The target is a DsrE family protein from Nitrososphaerota.

Target sequence: MTEKYAIVSLTDPSDHPRIYHTFLYLYDLKENGVDAELFLDGASAKIIDELEKNPNDIIIPLYDKAVRDGLIKQACGFCANAFKVKDKILETKIQMTAEDGHIELVSSLKMGIEL

Starting nanobody, numbered sequentially along the chain: QVQLQESGGGLVQAGGSLRLSCAASGGTSRIKSMAWFRQAPGKAREFAAGIIVKDGTTDYEDSVKGRFTISRDNAKNTMYLQMNSLKPEDTAVYYCAATTLLSGTILRSPEDVLYWGKGTQVTVSS

Predicted complex (target, then binder):
């Protein structure tokens, strides 16, 4: 069986050190052969708004790499709607739950464990 | 999700011209870069021309430079490729490509493409 890990980010993305380390740990796990995926919950649904404030933000290359690699598995649709950032997430490849739905951790981890 | 629709392909004699269009829809405000890629029979899909949405900066593959012109109508969310002085080696399926990656650089690499069109055939006869 392949173990699958979820990193759930709940922090407000204005806390740049916490968001930066979230991506660093995601890639540390991946580079060491651990199947890890990132979930954007709570205020972390606002990540695109925050990163657009400074086009030279050192987090942007990590964010872009994670999107390209498909490592950002899901964003909370309820939270994205509450923060009025739903349309920004829909304009990406990041999957989002319904407006009344929350992050689907159990379902996502079970799919990664099969075989 | 962003959807891309190409049009304007067809058959043309060598030395002729074609203008390709790519209409973008489905939440286009976050597109940072667009490009045309092309795939000749039996070959890999390769960059032809790219444009940065914000400032209109363009770049071209060497074999098309001076003959092809990429442009974009921001109000219509439509990208164009004017192809002049066409040669038989320009025969390919031409794909519209777009990215919402935040870095905002010319979309030269297929791995940075997040959205592909279905392609339009361009055939240049001798």

All structures and outcomes here are computed, and none has been tested by experiment.

## Variant 1: I52V and L102F

The binder's Ile52, in CDR2, has no steady target contact. Leu102, in CDR3, rests against the target's Leu51, Ile60 and Tyr63, and its backbone hydrogen-bonds to Asp64.

The variant ranks worse than the starting design, which remains the current lead. It yields no reliable pose, so neither mutation can be singled out as the cause.

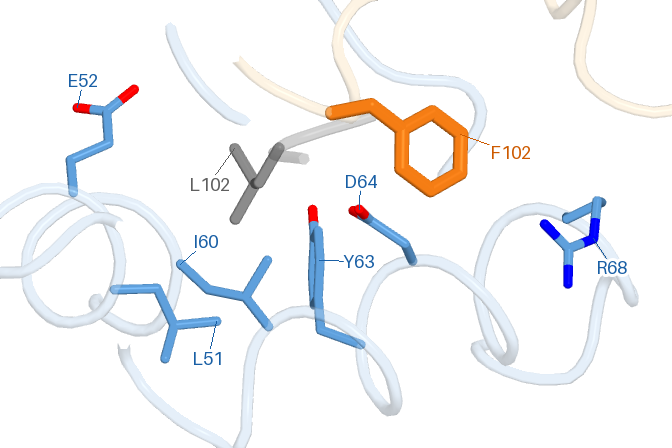
L102F overlaid on the starting pose near target Leu51, Ile60 and Tyr63, with the old side chain gray, the new one orange and target residues blue. Only one of the repeated predictions is pictured each time, with dashes for its possible hydrogen bonds; some don't hold up in repeat predictions, and the text doesn't count them.

## Variant 2: S29Y and S103R

Ser29 in CDR1 hydrogen-bonds to the target's Glu91, while Ser103 in CDR3 bonds to Asp64 through both backbone and side chain.

Predicted affinity falls, and the binder's placement becomes uncertain. Tyrosine and arginine are much larger than serine, so crowding at either site is possible.

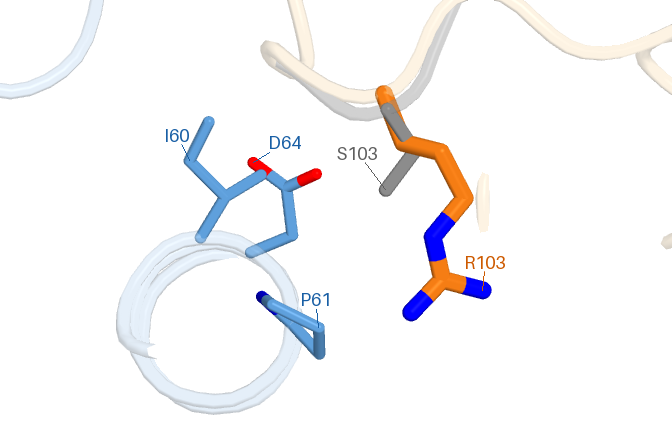
S103R beside target Ile60, Pro61 and Asp64.

## Variant 3: K32H and T100L

Lys32 in CDR1 forms a salt bridge with the target's Glu52. Thr100 in CDR3 hydrogen-bonds to the backbone of Glu91.

This pair comes out behind in the prediction, with no trustworthy pose. Histidine is mostly uncharged and leucine's side chain cannot hydrogen-bond, so both polar links may suffer.

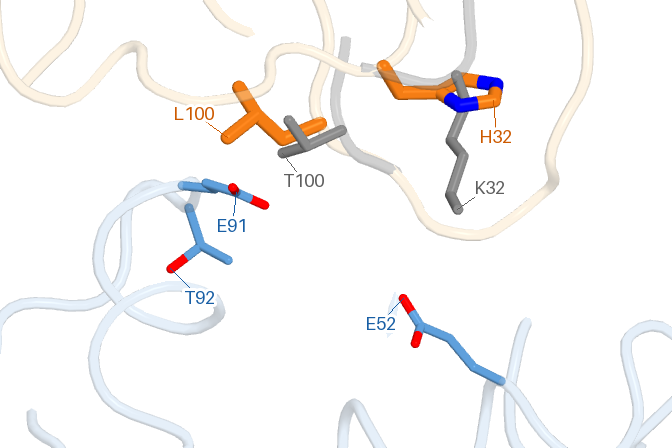
T100L and K32H with target Glu52, Glu91 and Thr92.

## Variant 4: L101F and D112N

Both positions are in CDR3. Leu101 lies against the target's Asp64 and Val67, and Asp112 makes a salt bridge with Arg68.

The modelled interaction gets weaker, and no convincing pose emerges. Asparagine lacks the charge that pairs with Arg68, and phenylalanine may fit poorly in leucine's place. Either could be responsible.

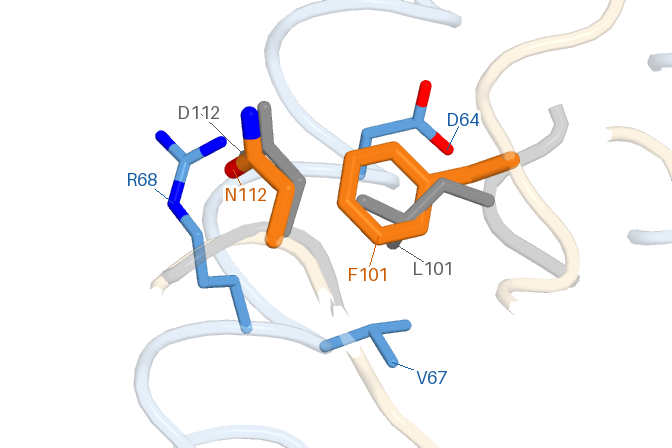
L101F and D112N overlaid on the starting pose, near target Asp64, Val67 and Arg68.

## Variant 5: S29A and T100H

These mutations replace two hydroxyl-bearing residues that hydrogen-bond to the target's Glu91: Ser29, and Thr100, which bonds to its backbone.

The variant is superior by the score and becomes the current lead. Ala29 only grazes Glu91, while His100 lies against Thr92 and hydrogen-bonds to the backbone of Lys93. Elsewhere, the binder's Ser103 loses its side-chain bond to Asp64. Histidine offers a flat ring and polar nitrogens, which plausibly suit this target loop, although alanine's share in the gain is unknown.

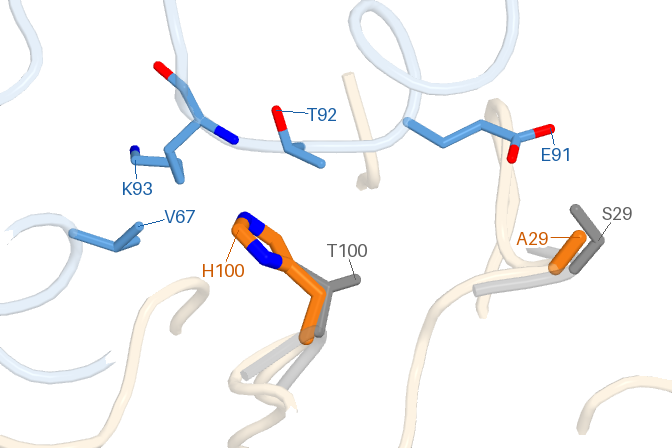
T100H and S29A with target Val67, Glu91, Thr92 and Lys93.

## Variant 6: G104A and Y115F

In CDR3, Gly104 has no lasting target contact. Tyr115 packs against the target's Lys93 and hydrogen-bonds to its backbone.

Predicted affinity rises, and both mutations join the current lead. Phe115 gives up the hydrogen bond but contacts Thr92 as well as Lys93. The binder's Gln1 now also touches Lys93, and Ser103 regains its side-chain bond to Asp64. Ala104 stays clear of the target, so any benefit from it is probably indirect, perhaps through a less flexible CDR3.

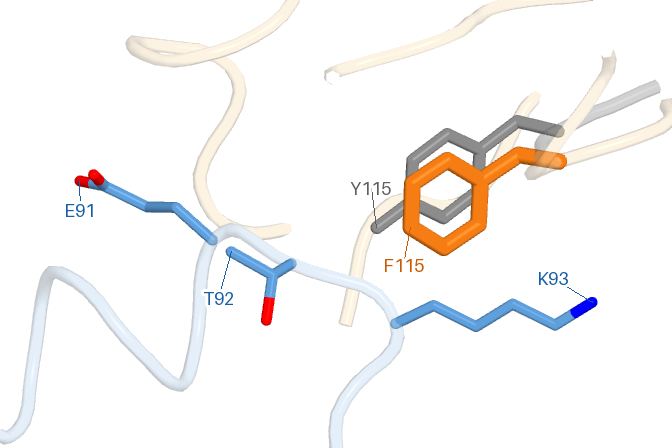
Y115F beside target Glu91, Thr92 and Lys93.

## Variant 7: G27R and S103V

Gly27 in CDR1 just brushes the target's Glu91. Ser103 holds Asp64 through backbone and side-chain hydrogen bonds.

The result is inferior by the score. Arg27 forms a salt bridge with the target's Asp87 and lies along Leu90 and Glu91. Val103 keeps only the backbone bond, and the binder's Gln1 loses its contact with Lys93. These changes do not clearly explain the decline, but they show that a new salt bridge need not improve a prediction.

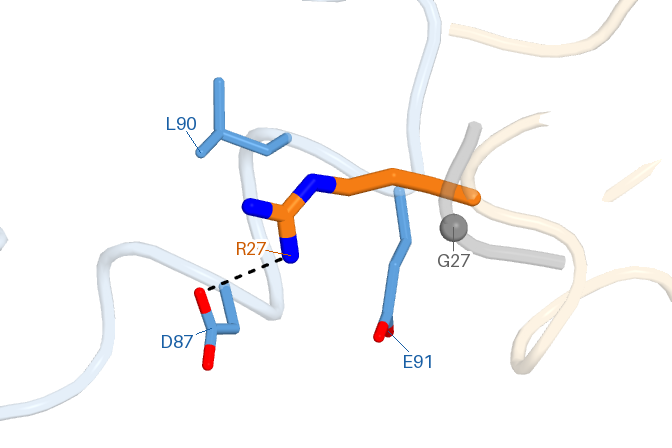
G27R with target Asp87, Leu90 and Glu91.

## Variant 8: L101N and L114T

Both CDR3 leucines touch the target's Val67. Leu101 also contacts Asp64 and Arg68, and Leu114 contacts Lys93.

The modelled interaction gets much weaker. Asn101 retains only Asp64, and Thr114 hardly reaches Glu91 and Lys93. The binder's Gln1 and His100 shift from Thr92 toward Leu90 and Glu91, respectively, and Val113 gains a backbone bond to Lys93. Neither new side chain covers Val67, so lost hydrophobic packing is a likely cause.

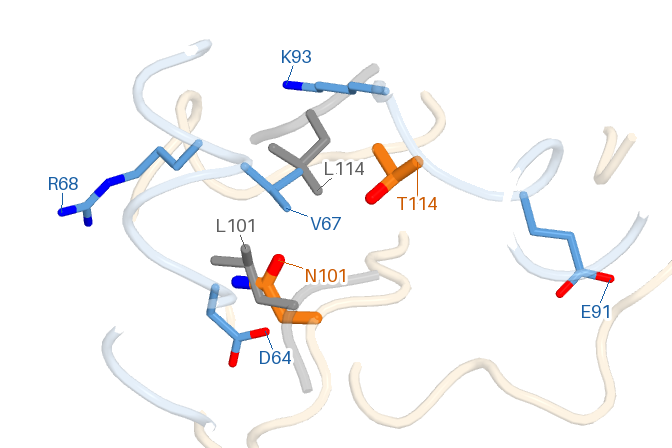
L101N and L114T with target Asp64, Val67, Arg68, Glu91 and Lys93.

## Variant 9: G27Y and R30Y

Gly27 makes only glancing contact with the target's Glu91. Arg30, also in CDR1, forms salt bridges with Glu52 and Glu91 and packs against Ile48, Lys88 and Glu91, despite sharing Lys88's positive charge.

The variant ranks far worse and has no dependable pose. Tyrosine cannot replace arginine's charge between the glutamates, which may explain the drop, though a bulky ring at position 27 could also contribute.

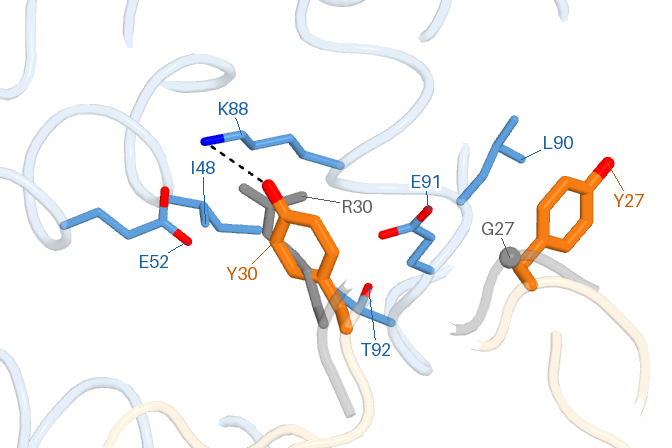
R30Y and G27Y with target Ile48, Glu52, Lys88 and Glu91.

## Variant 10: S103G and F115Y

Ser103 loses the side chain that hydrogen-bonds to the target's Asp64. Phe115, which sits against Thr92 and Lys93, returns to tyrosine.

Predicted affinity is essentially unchanged, and the current lead stays. Gly103 preserves the backbone bond to Asp64, Tyr115 packs only on Lys93, and the binder's Gln1 loses its Lys93 contact. Unless the mutations offset each other, neither the serine hydroxyl nor the choice between these rings matters much.

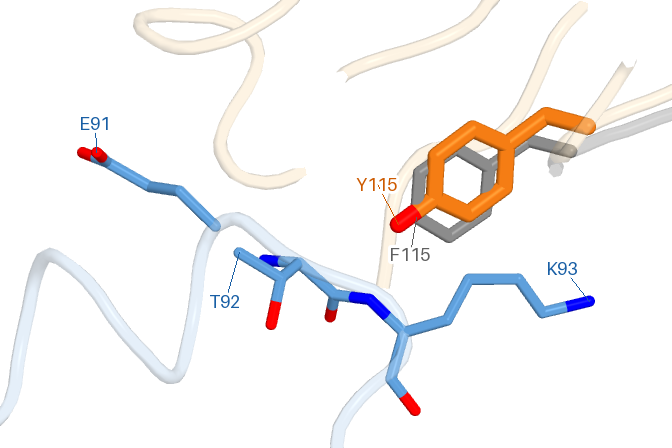
F115Y beside target Glu91, Thr92 and Lys93.

## Variant 11: L101M and L114S

Leu101 spans the target's Asp64, Val67 and Arg68, while Leu114 touches Val67 and Lys93.

This variant comes out far behind in the prediction. Met101 keeps Asp64 and Arg68 but misses Val67, and Ser114 makes no steady contact. The binder's Arg30 gains packing against Glu52, while Gln1 loses Lys93. As in variant 8, a large drop accompanies the uncovering of Val67, which suggests that this residue needs a nonpolar partner.

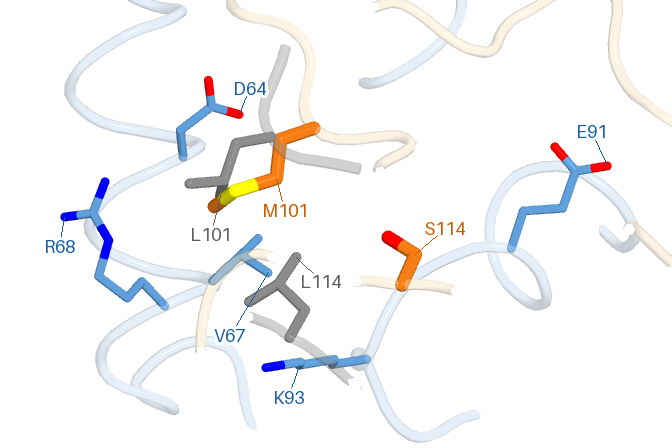
L101M and L114S with target Asp64, Val67, Arg68, Glu91 and Lys93.

## Variant 12: L102F and S103L

Leu102 sits against the target's Leu51, Ile60 and Tyr63. Both it and Ser103 bond to Asp64 through their backbones, and Ser103 does so through its hydroxyl too.

The modelled interaction gets stronger, making this the current lead. Phe102 keeps leucine's partners and adds Glu52, while Leu103 trades the hydroxyl bond for packing on Ile60 and Pro61. Both backbone bonds survive. The pair probably covers this largely hydrophobic helical surface more fully. L102F also appears in variant 1, so that setback may reflect I52V or the different surrounding sequence.

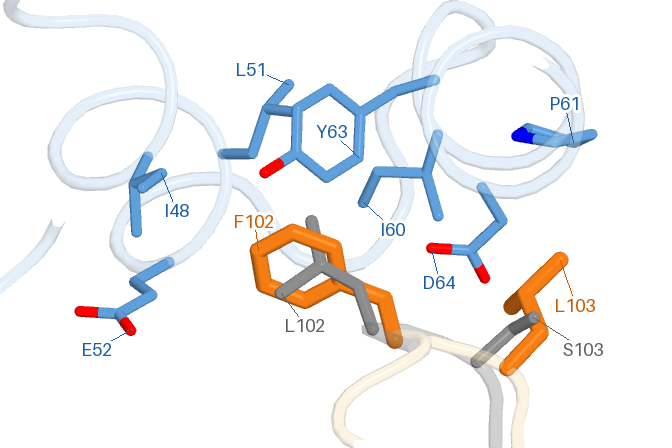
L102F and S103L with target Leu51, Glu52, Ile60, Pro61, Tyr63 and Asp64.

## Variant 13: H100S and F102L

His100 touches the target's Thr92 and bonds to the Lys93 backbone. Phe102 contacts Leu51, Glu52, Ile60 and Tyr63.

Predicted affinity falls sharply. Ser100 bonds to the Glu91 backbone, as threonine originally does, and Leu102 no longer reaches Glu52. The binder's Phe115 also loses Lys93, although Arg30 gains a backbone bond to Glu91 and Glu111 touches Arg68. Replacing both rings with smaller groups probably loosens the fit, but their separate costs are unknown.

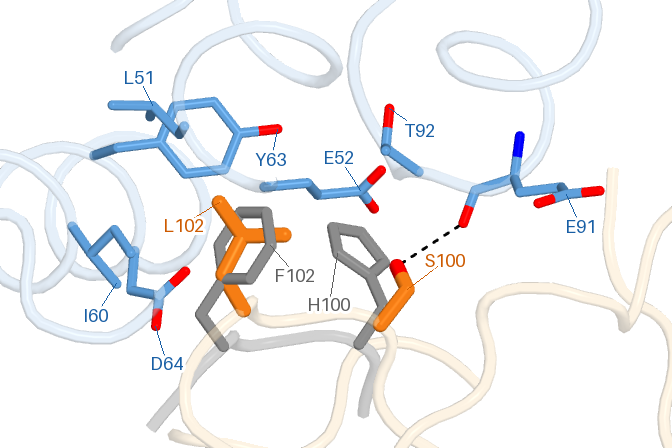
F102L and H100S with target Leu51, Glu52, Ile60, Tyr63, Glu91 and Thr92.

## Variant 14: F102L and L114R

Phe102 lies among the target's Leu51, Glu52, Ile60 and Tyr63, and Leu114 rests on Val67.

By the score, the variant is greatly inferior. Leu102 loses Glu52 and Ile60. Arg114 leaves Val67, bonds to the backbones of Leu90 and Thr92, and lies along Glu91, Thr92 and Lys93. The binder's Phe115 shifts from Thr92 and Lys93 to Glu91, and Gln1 loses its bond to Thr92. Arginine's new links apparently cannot make up for the packing lost across the interface.

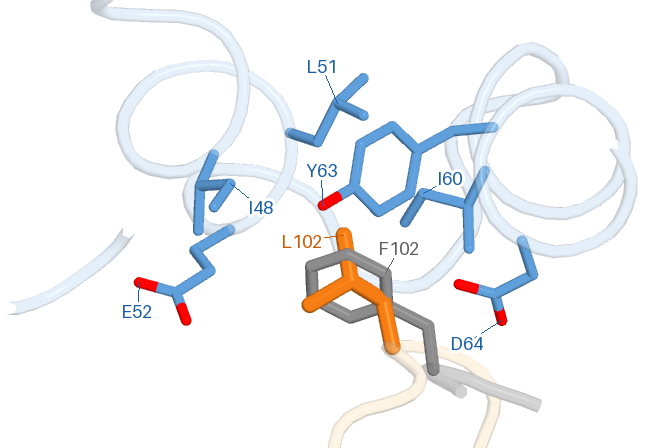
F102L with target Leu51, Glu52, Ile60 and Tyr63.

## Variant 15: R30S and L114F

Arg30 makes salt bridges with the target's Glu52 and Glu91, and Leu114 contacts Val67.

The pair ranks much worse, and the binder cannot be placed with confidence. As in variant 9, this follows the removal of Arg30, hinting that its charge anchors CDR1. Phenylalanine could also be too bulky at position 114.

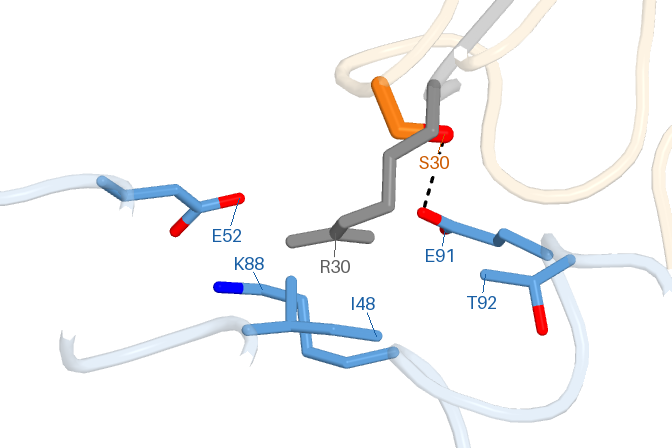
R30S with target Ile48, Glu52, Lys88, Glu91 and Thr92.

## Variant 16: H100V and F115L

His100 and Phe115 both lie against the target's Thr92. His100 also bonds to the backbone of Lys93, a residue that Phe115 packs against.

The variant falls well behind in the prediction, without a credible pose. Valine cannot make histidine's hydrogen bond, and neither replacement has a flat ring, so the hold on this loop may weaken.

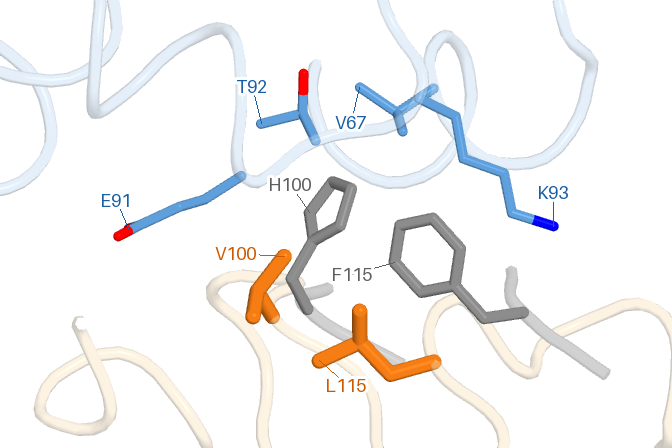
H100V and F115L with target Val67, Glu91, Thr92 and Lys93.

## What the predictions favor

The best design is variant 12, carrying S29A, T100H, L102F, S103L, G104A and Y115F. It ranks far better than the start, and its predicted interface is confident.

Final sequence: QVQLQESGGGLVQAGGSLRLSCAASGGTARIKSMAWFRQAPGKAREFAAGIIVKDGTTDYEDSVKGRFTISRDNAKNTMYLQMNSLKPEDTAVYYCAATHLFLATILRSPEDVLFWGKGTQVTVSS

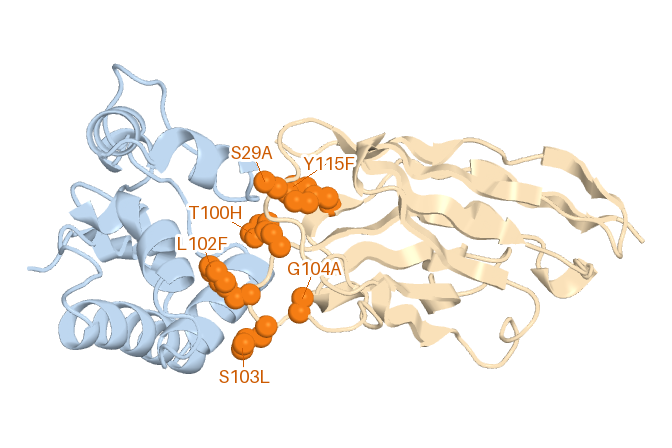
The final complex, with the target pale blue, the binder pale orange and side chains that differ from the start as orange spheres.

Because the mutations come in pairs, preferences at single positions are inferences. On the target's helices, the predictions favor large hydrophobic groups from CDR3: Phe102 against Leu51, Ile60 and Tyr63, and Leu103 against Ile60 and Pro61, with both backbones bonded to Asp64. Leucines at binder positions 101 and 114 cover Val67.

The target's Thr92 and Lys93 appear to suit rings: a hydrogen-bonding histidine at binder position 100, and phenylalanine, or possibly tyrosine, at 115. Charge pairs complete the interface, with the binder's Arg30 meeting Glu52 and Glu91, and its Asp112 meeting Arg68.

The predictions argue against removing those charges, replacing the rings with smaller side chains, or giving up hydrophobic packing on Val67, even in exchange for new hydrogen bonds.